Engineer: The target is an HTH cro/C1-type domain-containing protein from Nitrobacteraceae.

Target sequence: MRGTELPEWRKRNGFTQETLRIALGVKSRQTIITWEKQTDPLPRLVKLALLALENFPEERNVTALATVHRTPIPASF

Starting minibinder sequence: SSMIDSMIRRVKNALKGGPIADAFFDELLDIINNPAELKVAPDDDEDDEDDDATRLMVRIASILLSGAAARIARTAIRMKVKEKRAQQ

Co-folded model of the target and the binder:
Amino acid sequence: MRGTELPEWRKRNGFTQETLRIALGVKSRQTIITWEKQTDPLPRLVKLALLALENFPEERNVTALATVHRTPIPASF
Amino acid sequence: SSMIDSMIRRVKNALKGGPIADAFFDELLDIINNPAELKVAPDDDEDDEDDDATRLMVRIASILLSGAAARIARTAIRMKVKEKRAQQ
């Protein structure tokens, strides 16, 4: 996967740039932005981390662990 | 092969995941043993406790493991990264 394909992957998997940063544990949203501009393939380690998030979906929901982005409440009924 | 490698191997033996978790852990070990694979971004902050490569590897270990095994794996990864960088 090339870096310029990351925005589509990110959106397909339900991430903003900030929630992907949190899910990967990287220090800055700028790192995500830099990857998304890259025309070369992403580093092997980055690809492995993204694939881990795909294969273990409960780890994509950082709100269940930390707090901030989860909109909470389904409709009653 | 170091004492760190032995720690990582024992943690891998504690994995309860099927072949998928094993494959991820094997791939992670292969990456950590190749220092060229540890560059993942231009560094946007040079103060370094953990760089982004270390953070990514620690995050993958936390996805694959839980509890004490995850804590052991994260410690071993940090030690192994330091070991590999000292060899360069």
């Amino acid at each position: 996967m090339r870096g310029t394909e990351l925005p589509e992957w990110r959106k397909r998997n339900g991430f903003t740039q900030e929630t992907l940063r949190i899910a990967l544990g990287v220090k800055s949203r700028q790192t995500i932005i830099t990857w998304e501009k890259q025309t070369d393939p992403l580093p092997r380690l980055v690809k492995l981390a993204l694939l881990a998030l795909e294969n273990f979906p409960e780890e994509r929901n950082v709100t269940a662990l930390a707090t901030v982005h989860r909109t909470p409440i389904p409709a009653s009924f | 092969s170091s004492m760190i490698d032995s720690m990582i191997r024992r943690v891998k033996n504690a994995l309860k995941g099927g072949p998928i978790a094993d494959a991820f852990f094997d791939e992670l070990l292969d990456i950590i043993n190749n220092p060229a694979e540890l560059k993942v971004a231009p560094d946007d902050d040079e103060d370094d406790e953990d760089d982004d490569a270390t953070r990514l590897m620690v995050r993958i270990a936390s996805i694959l493991l839980s509890g004490a095994a995850a804590r052991i794996a994260r410690t071993a990864i940090r030690m192994k990264v330091k070991e590999k960088r000292a060899q360069q």

Analyst: All structures and binding effects here are predicted by computation, not measured in a laboratory.

Engineer: Would L56F+I63Y hurt how the binder sticks to the target?

Analyst: Yes, it's predicted to hurt badly. In the binder's third helix, Leu56 nestles among the target's Leu24, Val26, Trp35, Leu45 and Val46, while Ile63 meets the target's Ala52, Leu53, Phe56 and Glu59. The mutant has no reliable docked position. Aromatic rings may be too bulky here, though either substitution could be responsible.

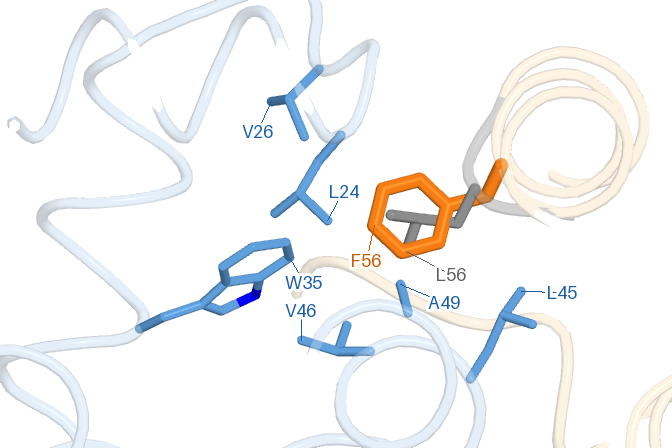
L56F is shown near the target's Leu24, Val26 and Trp35, with the old side chain gray, the new one orange and target residues blue. Dashes in these pictures mark polar contacts in a single prediction; the text follows the consensus of the predictions, so the two can differ.

Engineer: Is E37V+V40F+R59W an upgrade?

Analyst: No, it's a large predicted downgrade. In the binder's long loop, Val37 cannot keep glutamate's salt bridge to the target's Arg44, and Phe40 loses valine's backbone hydrogen bond to the target's Trp35. In the third helix, Trp59 gives up arginine's bonds to the target's Ala23 and Glu59 for nonpolar contacts. The whole binder shifts, so blame is hard to assign.

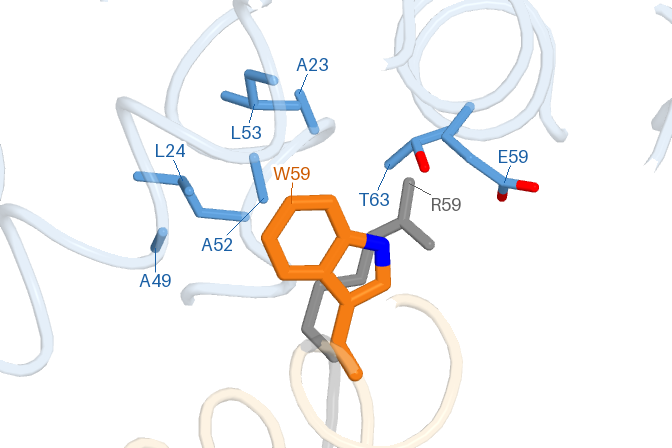
R59W is shown with the target's Ala23, Leu24, Ala49, Leu53 and Glu59.

Engineer: Does D47N improve on the parent, our best design so far?

Analyst: No, it's predicted to be a sideways move. Neither aspartate nor asparagine at this loop position touches the target consistently, which probably explains why the charge matters little.

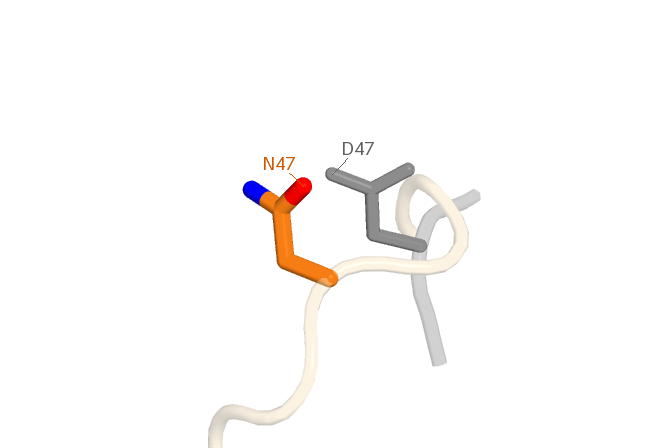
D47N is shown with no target residue near enough to draw.

Engineer: How would F24I change the interaction?

Analyst: It's predicted to strengthen it. In the binder's second helix, Phe24 lies against the target's Leu48, Leu51, Ala52, Asn55 and Phe56. Isoleucine keeps the leucine and alanine contacts, while binder Ile20 now reaches target Asn55, and binder Lys16 meets target Phe56 and forms a salt bridge with target Glu59. The smaller side chain may let its neighbours settle closer. This mutant becomes the parent.

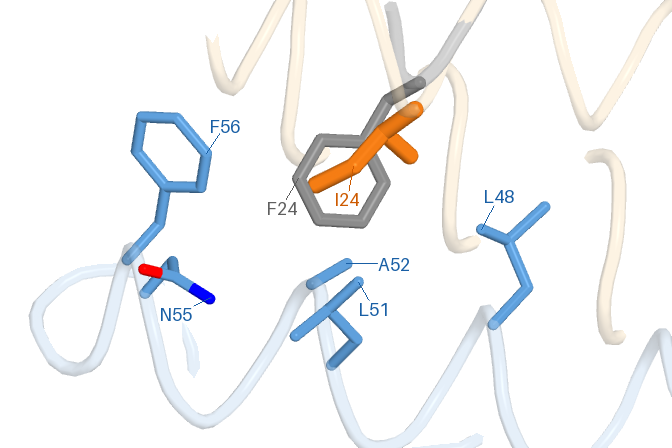
F24I is shown with the target's Leu48, Leu51, Ala52, Asn55 and Phe56.

Engineer: True or false: I20T+I24M would outperform the parent.

Analyst: False, it's expected to underperform. Binder Thr20, in the loop before the second helix, still touches target Asn55, and binder Met24 keeps isoleucine's contacts while also reaching that asparagine. Farther away, binder Arg55 loses its hydrogen bond to target Gly25, and binder Leu56 leaves target Val46. Flexible methionine may seat the binder differently, but its effect isn't separable from threonine's.

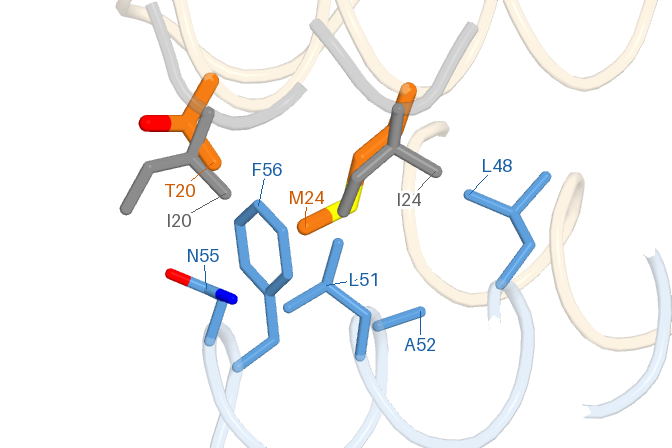
I24M and I20T are shown with the target's Leu48, Leu51, Ala52 and Asn55.

Engineer: Would V40L+R55K hurt binding?

Analyst: No, the prediction shows no real effect. Binder Leu40 keeps valine's contacts with the target's Pro43 and Val46 but loses those with Trp35 and Leu45. In the third helix, Lys55 only grazes the target's Gly25 and Lys27, without arginine's hydrogen bond to the Gly25 backbone. Neither that bond nor the one to Trp35 seems essential.

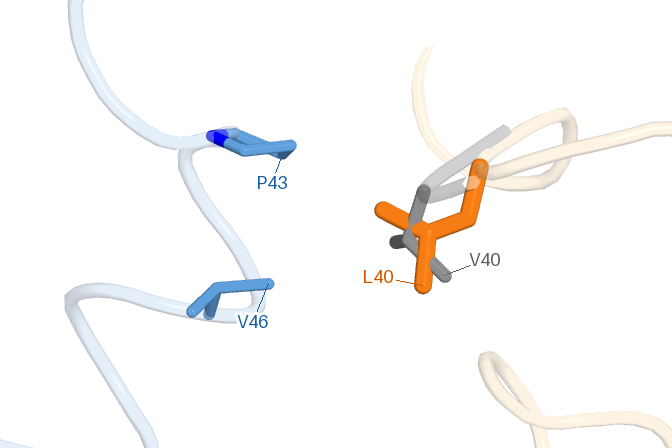
V40L is shown near the target's Pro43 and Val46, with the old binder overlaid on the new pose.

Engineer: Is L28I+I31Y+I60L an upgrade?

Analyst: No, it's a steep downgrade in the model. In the second helix, Ile31 rests against the target's Arg44 and Leu45, and Leu28 brushes the target's Leu45 and Leu48. Neither replacement keeps steady contact. In the third helix, Leu60 retains target Ala49 but loses target Leu48. Together they seem to spoil the fit against this hydrophobic target helix.

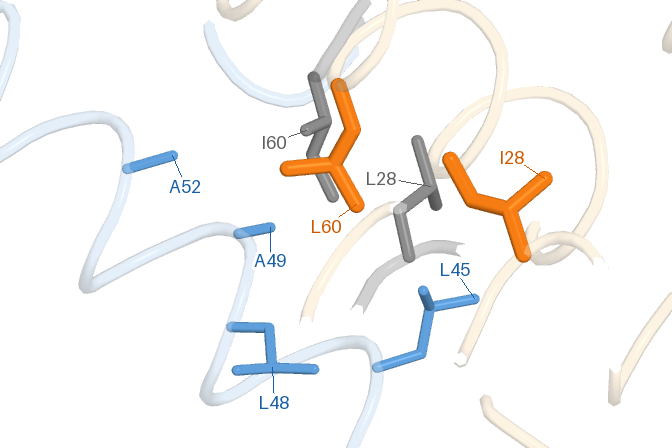
I60L and L28I are shown with the target's Leu45, Leu48, Ala49 and Ala52.

Engineer: Does I31K+E37M+R55L bind better than the parent?

Analyst: No, it's predicted to bind worse. Binder Lys31 leaves target Leu45 and puts a positive charge beside target Arg44, which also loses its salt bridges to binder positions 30 and 37. Binder Leu55 touches target Lys27 but cannot offer arginine's hydrogen bond to target Gly25. Charge repulsion and lost polar contacts plausibly combine.

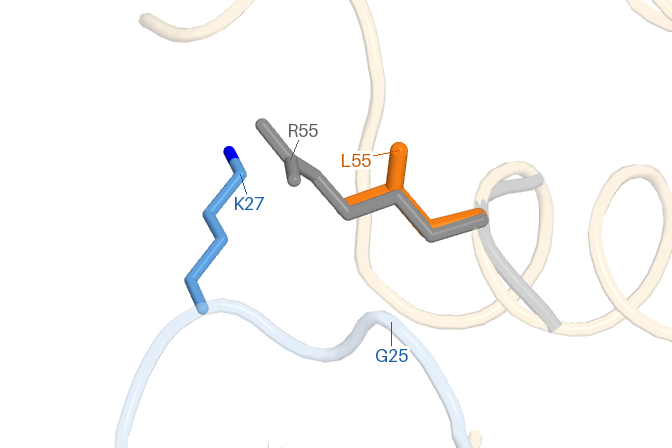
R55L is shown with the target's Gly25 and Lys27.

Engineer: How would K16R+E37Q+L56I change the interaction?

Analyst: It likely wouldn't change predicted binding. Binder Arg16 only skims the target's Phe56 and Glu59, losing lysine's salt bridge. Binder Gln37 replaces the salt bridge to target Arg44 with a hydrogen bond, and binder Ile56 keeps the target's Val26 and Leu45 but loses Leu24 and Val46. A neutral polar partner for that arginine appears tolerable.

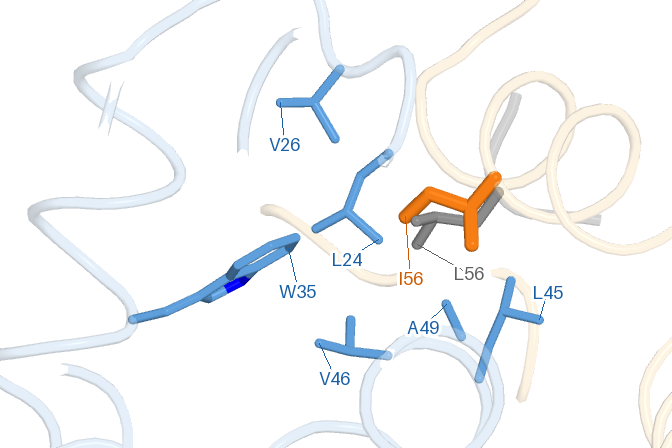
L56I is shown with the target's Leu24, Val26, Leu45 and Val46.

Engineer: True or false: V40F+R55Y would beat the parent.

Analyst: False, it's predicted to fall behind. Binder Phe40 keeps valine's contacts with the target's Pro43, Leu45 and Val46 but loses the bond to Trp35. Binder Tyr55 touches target Lys27 and lets go of target Gly25. V40L+R55K loses the same hydrogen bonds without a predicted penalty, so ring bulk or the missing charge is a likelier cause.

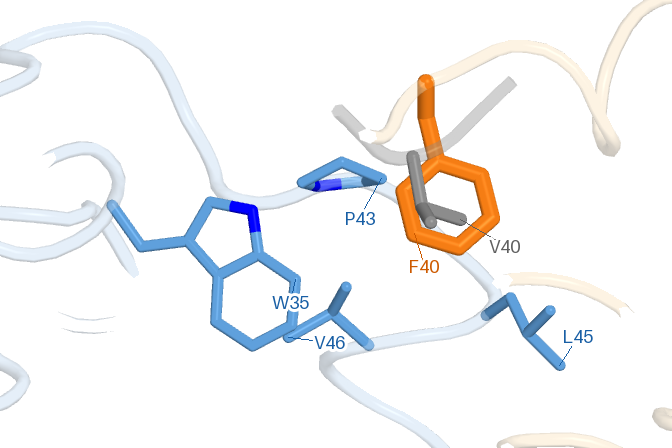
V40F is shown with the target's Trp35, Pro43, Leu45 and Val46.

Engineer: Would E27F+D43I weaken the binder's hold?

Analyst: No, little effect is predicted. In the second helix, Phe27 keeps glutamate's contact with target Leu48 but loses its salt bridge to target Arg44. Loop position 43 has no steady contact before or after. The binder's Asp30 and Glu37 may be partners enough for that arginine.

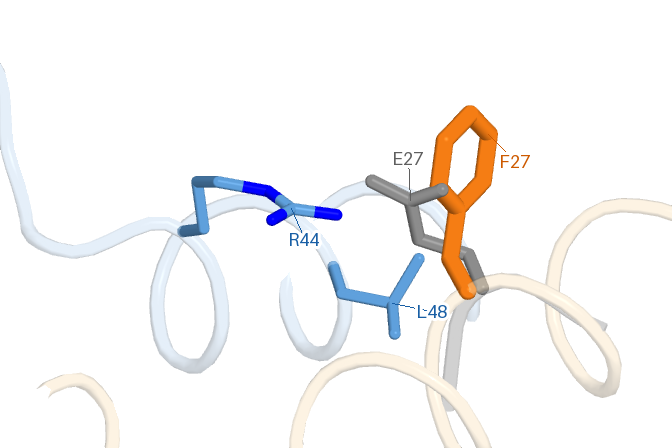
E27F is shown with the target's Arg44 and Leu48.

Engineer: Is L28F+S62I an upgrade?

Analyst: No, it's a predicted downgrade. Binder Phe28 only brushes target Leu48, much as leucine does, and in the third helix Ile62 skims target Glu59 just as serine does. These faint contacts don't explain the drop.

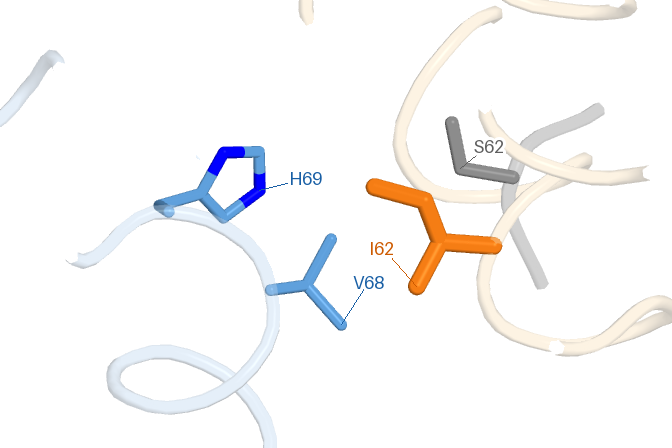
S62I is shown with the target's Val68 and His69.

Engineer: Is L56M+R59N+I60T an improvement over the parent?

Analyst: No, it's a sideways move in the predictions. Binder Met56 keeps leucine's hydrophobic contacts and adds target Trp35. Binder Asn59 preserves arginine's hydrogen bond to the backbone of target Ala23, but not the one to target Glu59. Binder Thr60 loses target Leu48 and only grazes target Ala49 and Ala52. Gains and losses may cancel.

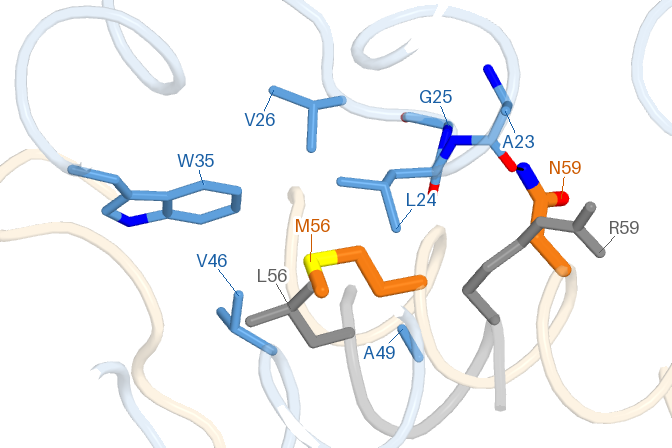
L56M and R59N are shown with the target's Ala23, Leu24, Val26 and Trp35.

Engineer: How would D22S+D51S affect the interaction?

Analyst: It's expected to strengthen it. Position 22, in the second helix, has no steady target contact either way, and loop position 51 only brushes target Lys27 before and after. Neighbouring binder Asp50 gains a backbone hydrogen bond to that lysine, but the bond also appears in mutants that don't improve. Removing charge may ease repulsion within the acidic loop, though the contacts leave the cause open. This mutant is the new parent.

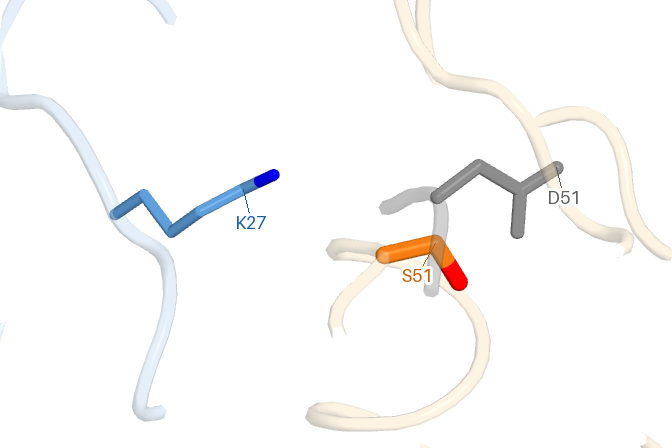
D51S is shown with the target's Lys27.

Engineer: True or false: R59I would outperform the parent.

Analyst: False, the two are predicted to roughly tie. Binder Ile59 loses arginine's hydrogen bonds to the backbone of the target's Ala23 and Glu59 but stays against target Leu24. The binder's Ile20 and Ala21 gain contact with target Phe56, perhaps compensating. Arginine itself appears dispensable here.

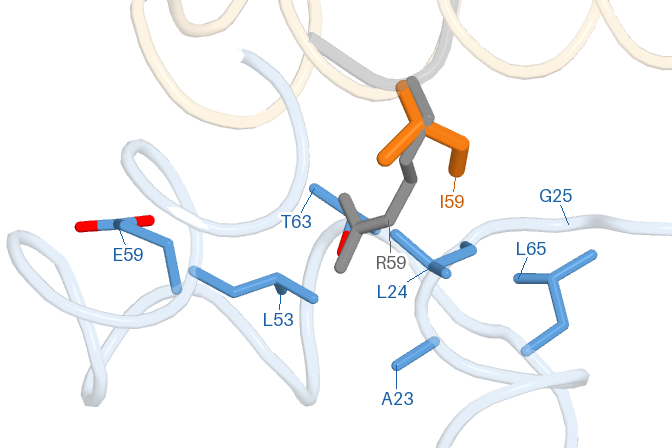
R59I is shown with the target's Ala23, Leu24 and Glu59.

Engineer: Would N13R+I20G+E37D hurt binding?

Analyst: No, it's predicted to help. Position 13, in the first helix, makes no steady target contact either way. Binder Gly20 largely gives up isoleucine's contact with target Asn55, but binder Pro19 now rests there with a backbone hydrogen bond, and binder Ala21 meets target Phe56. The shorter Asp37 keeps the salt bridge to target Arg44 and also lies against it. Glycine may let the loop approach, although no substitution is isolated. All three carry forward.

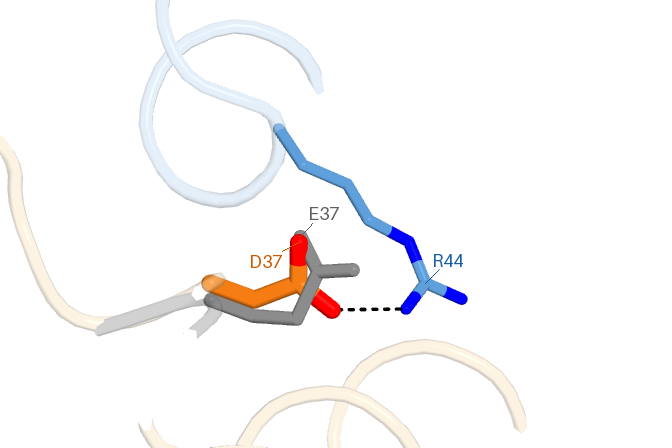
E37D is shown with the target's Arg44.

Engineer: Is K16R+I24S+L56G an upgrade?

Analyst: No, it's a severe predicted downgrade. Binder Arg16 loses lysine's hold on the target's Phe56 and Glu59. Binder Ser24 scarcely reaches the target's Leu48 and Leu51, and binder Gly56 abandons the target's Val26 and Leu45. K16R is tolerated in an earlier mutant, so stripping the hydrophobic side chains is the likelier cause.

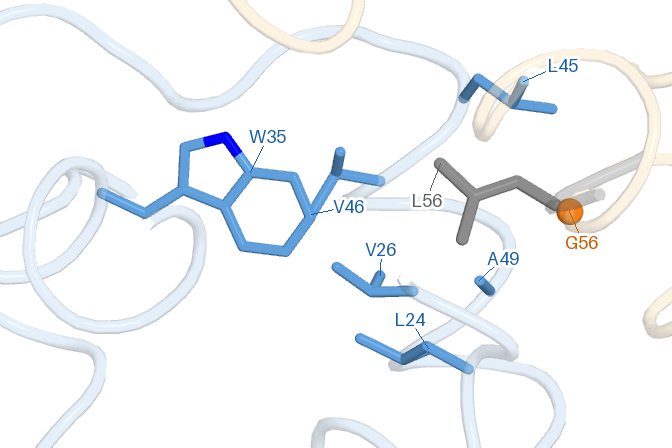
L56G is shown with the target's Leu24, Val26 and Leu45.

Engineer: Is R55K alone an upgrade over the parent?

Analyst: No, predicted binding stays about level. Binder Lys55 loses arginine's hydrogen bond to target Gly25 but still lies along that glycine and target Lys27. A long, flexible, positive side chain seems sufficient.

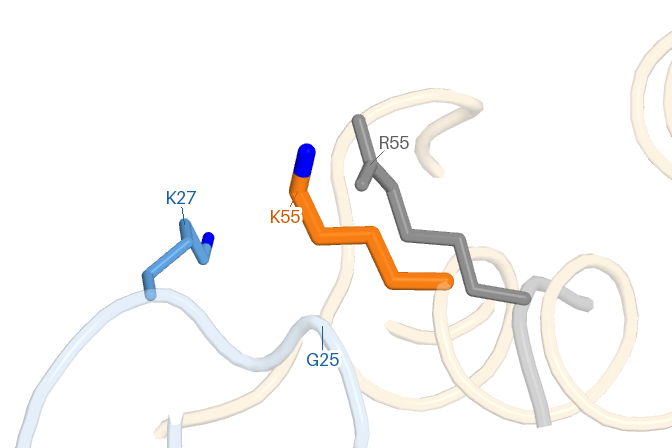
R55K is shown with the target's Gly25 and Lys27.

Engineer: Which design comes out best?

Analyst: The one carrying N13R+I20G+D22S+F24I+E37D+D51S. It is predicted to bind far better than the start, with a confidently modelled interface.

Final sequence: SSMIDSMIRRVKRALKGGPGASAIFDELLDIINNPADLKVAPDDDEDDEDSDATRLMVRIASILLSGAAARIARTAIRMKVKEKRAQQ

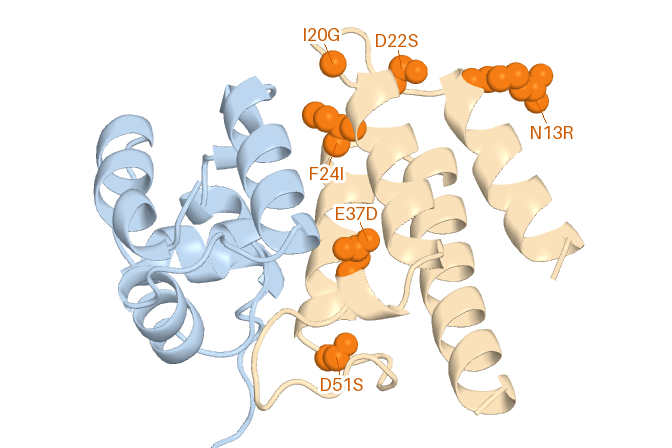
The final complex is shown with the target pale blue, the binder pale orange and side chains that differ from the start as orange spheres.

Engineer: What does this target want from a binder?

Analyst: The predictions favor medium-sized aliphatic side chains over its hydrophobic face. Binder Ile24, Ile31, Ile60 and Ile63 cover the target helix around Leu45, Leu48 and Ala52. Binder Val40 and Leu56 meet the target's Leu45 and its neighbours, with isoleucine or methionine tolerated at 56. The clearest single lesson is isoleucine over phenylalanine at 24.

Around that core, they favor acidic or polar partners for target Arg44, especially at binder position 37, and arginine or lysine at binder position 55, beside target Gly25. Glycine at 20 and serines at 22 and 51 belong to improved combinations, while 59 accepts arginine, asparagine or isoleucine.

They argue against aromatic rings at binder positions 31, 40, 56 and 63, tiny residues at 24 and 56, and positive charge beside target Arg44, though these warnings all come from mutants with several substitutions.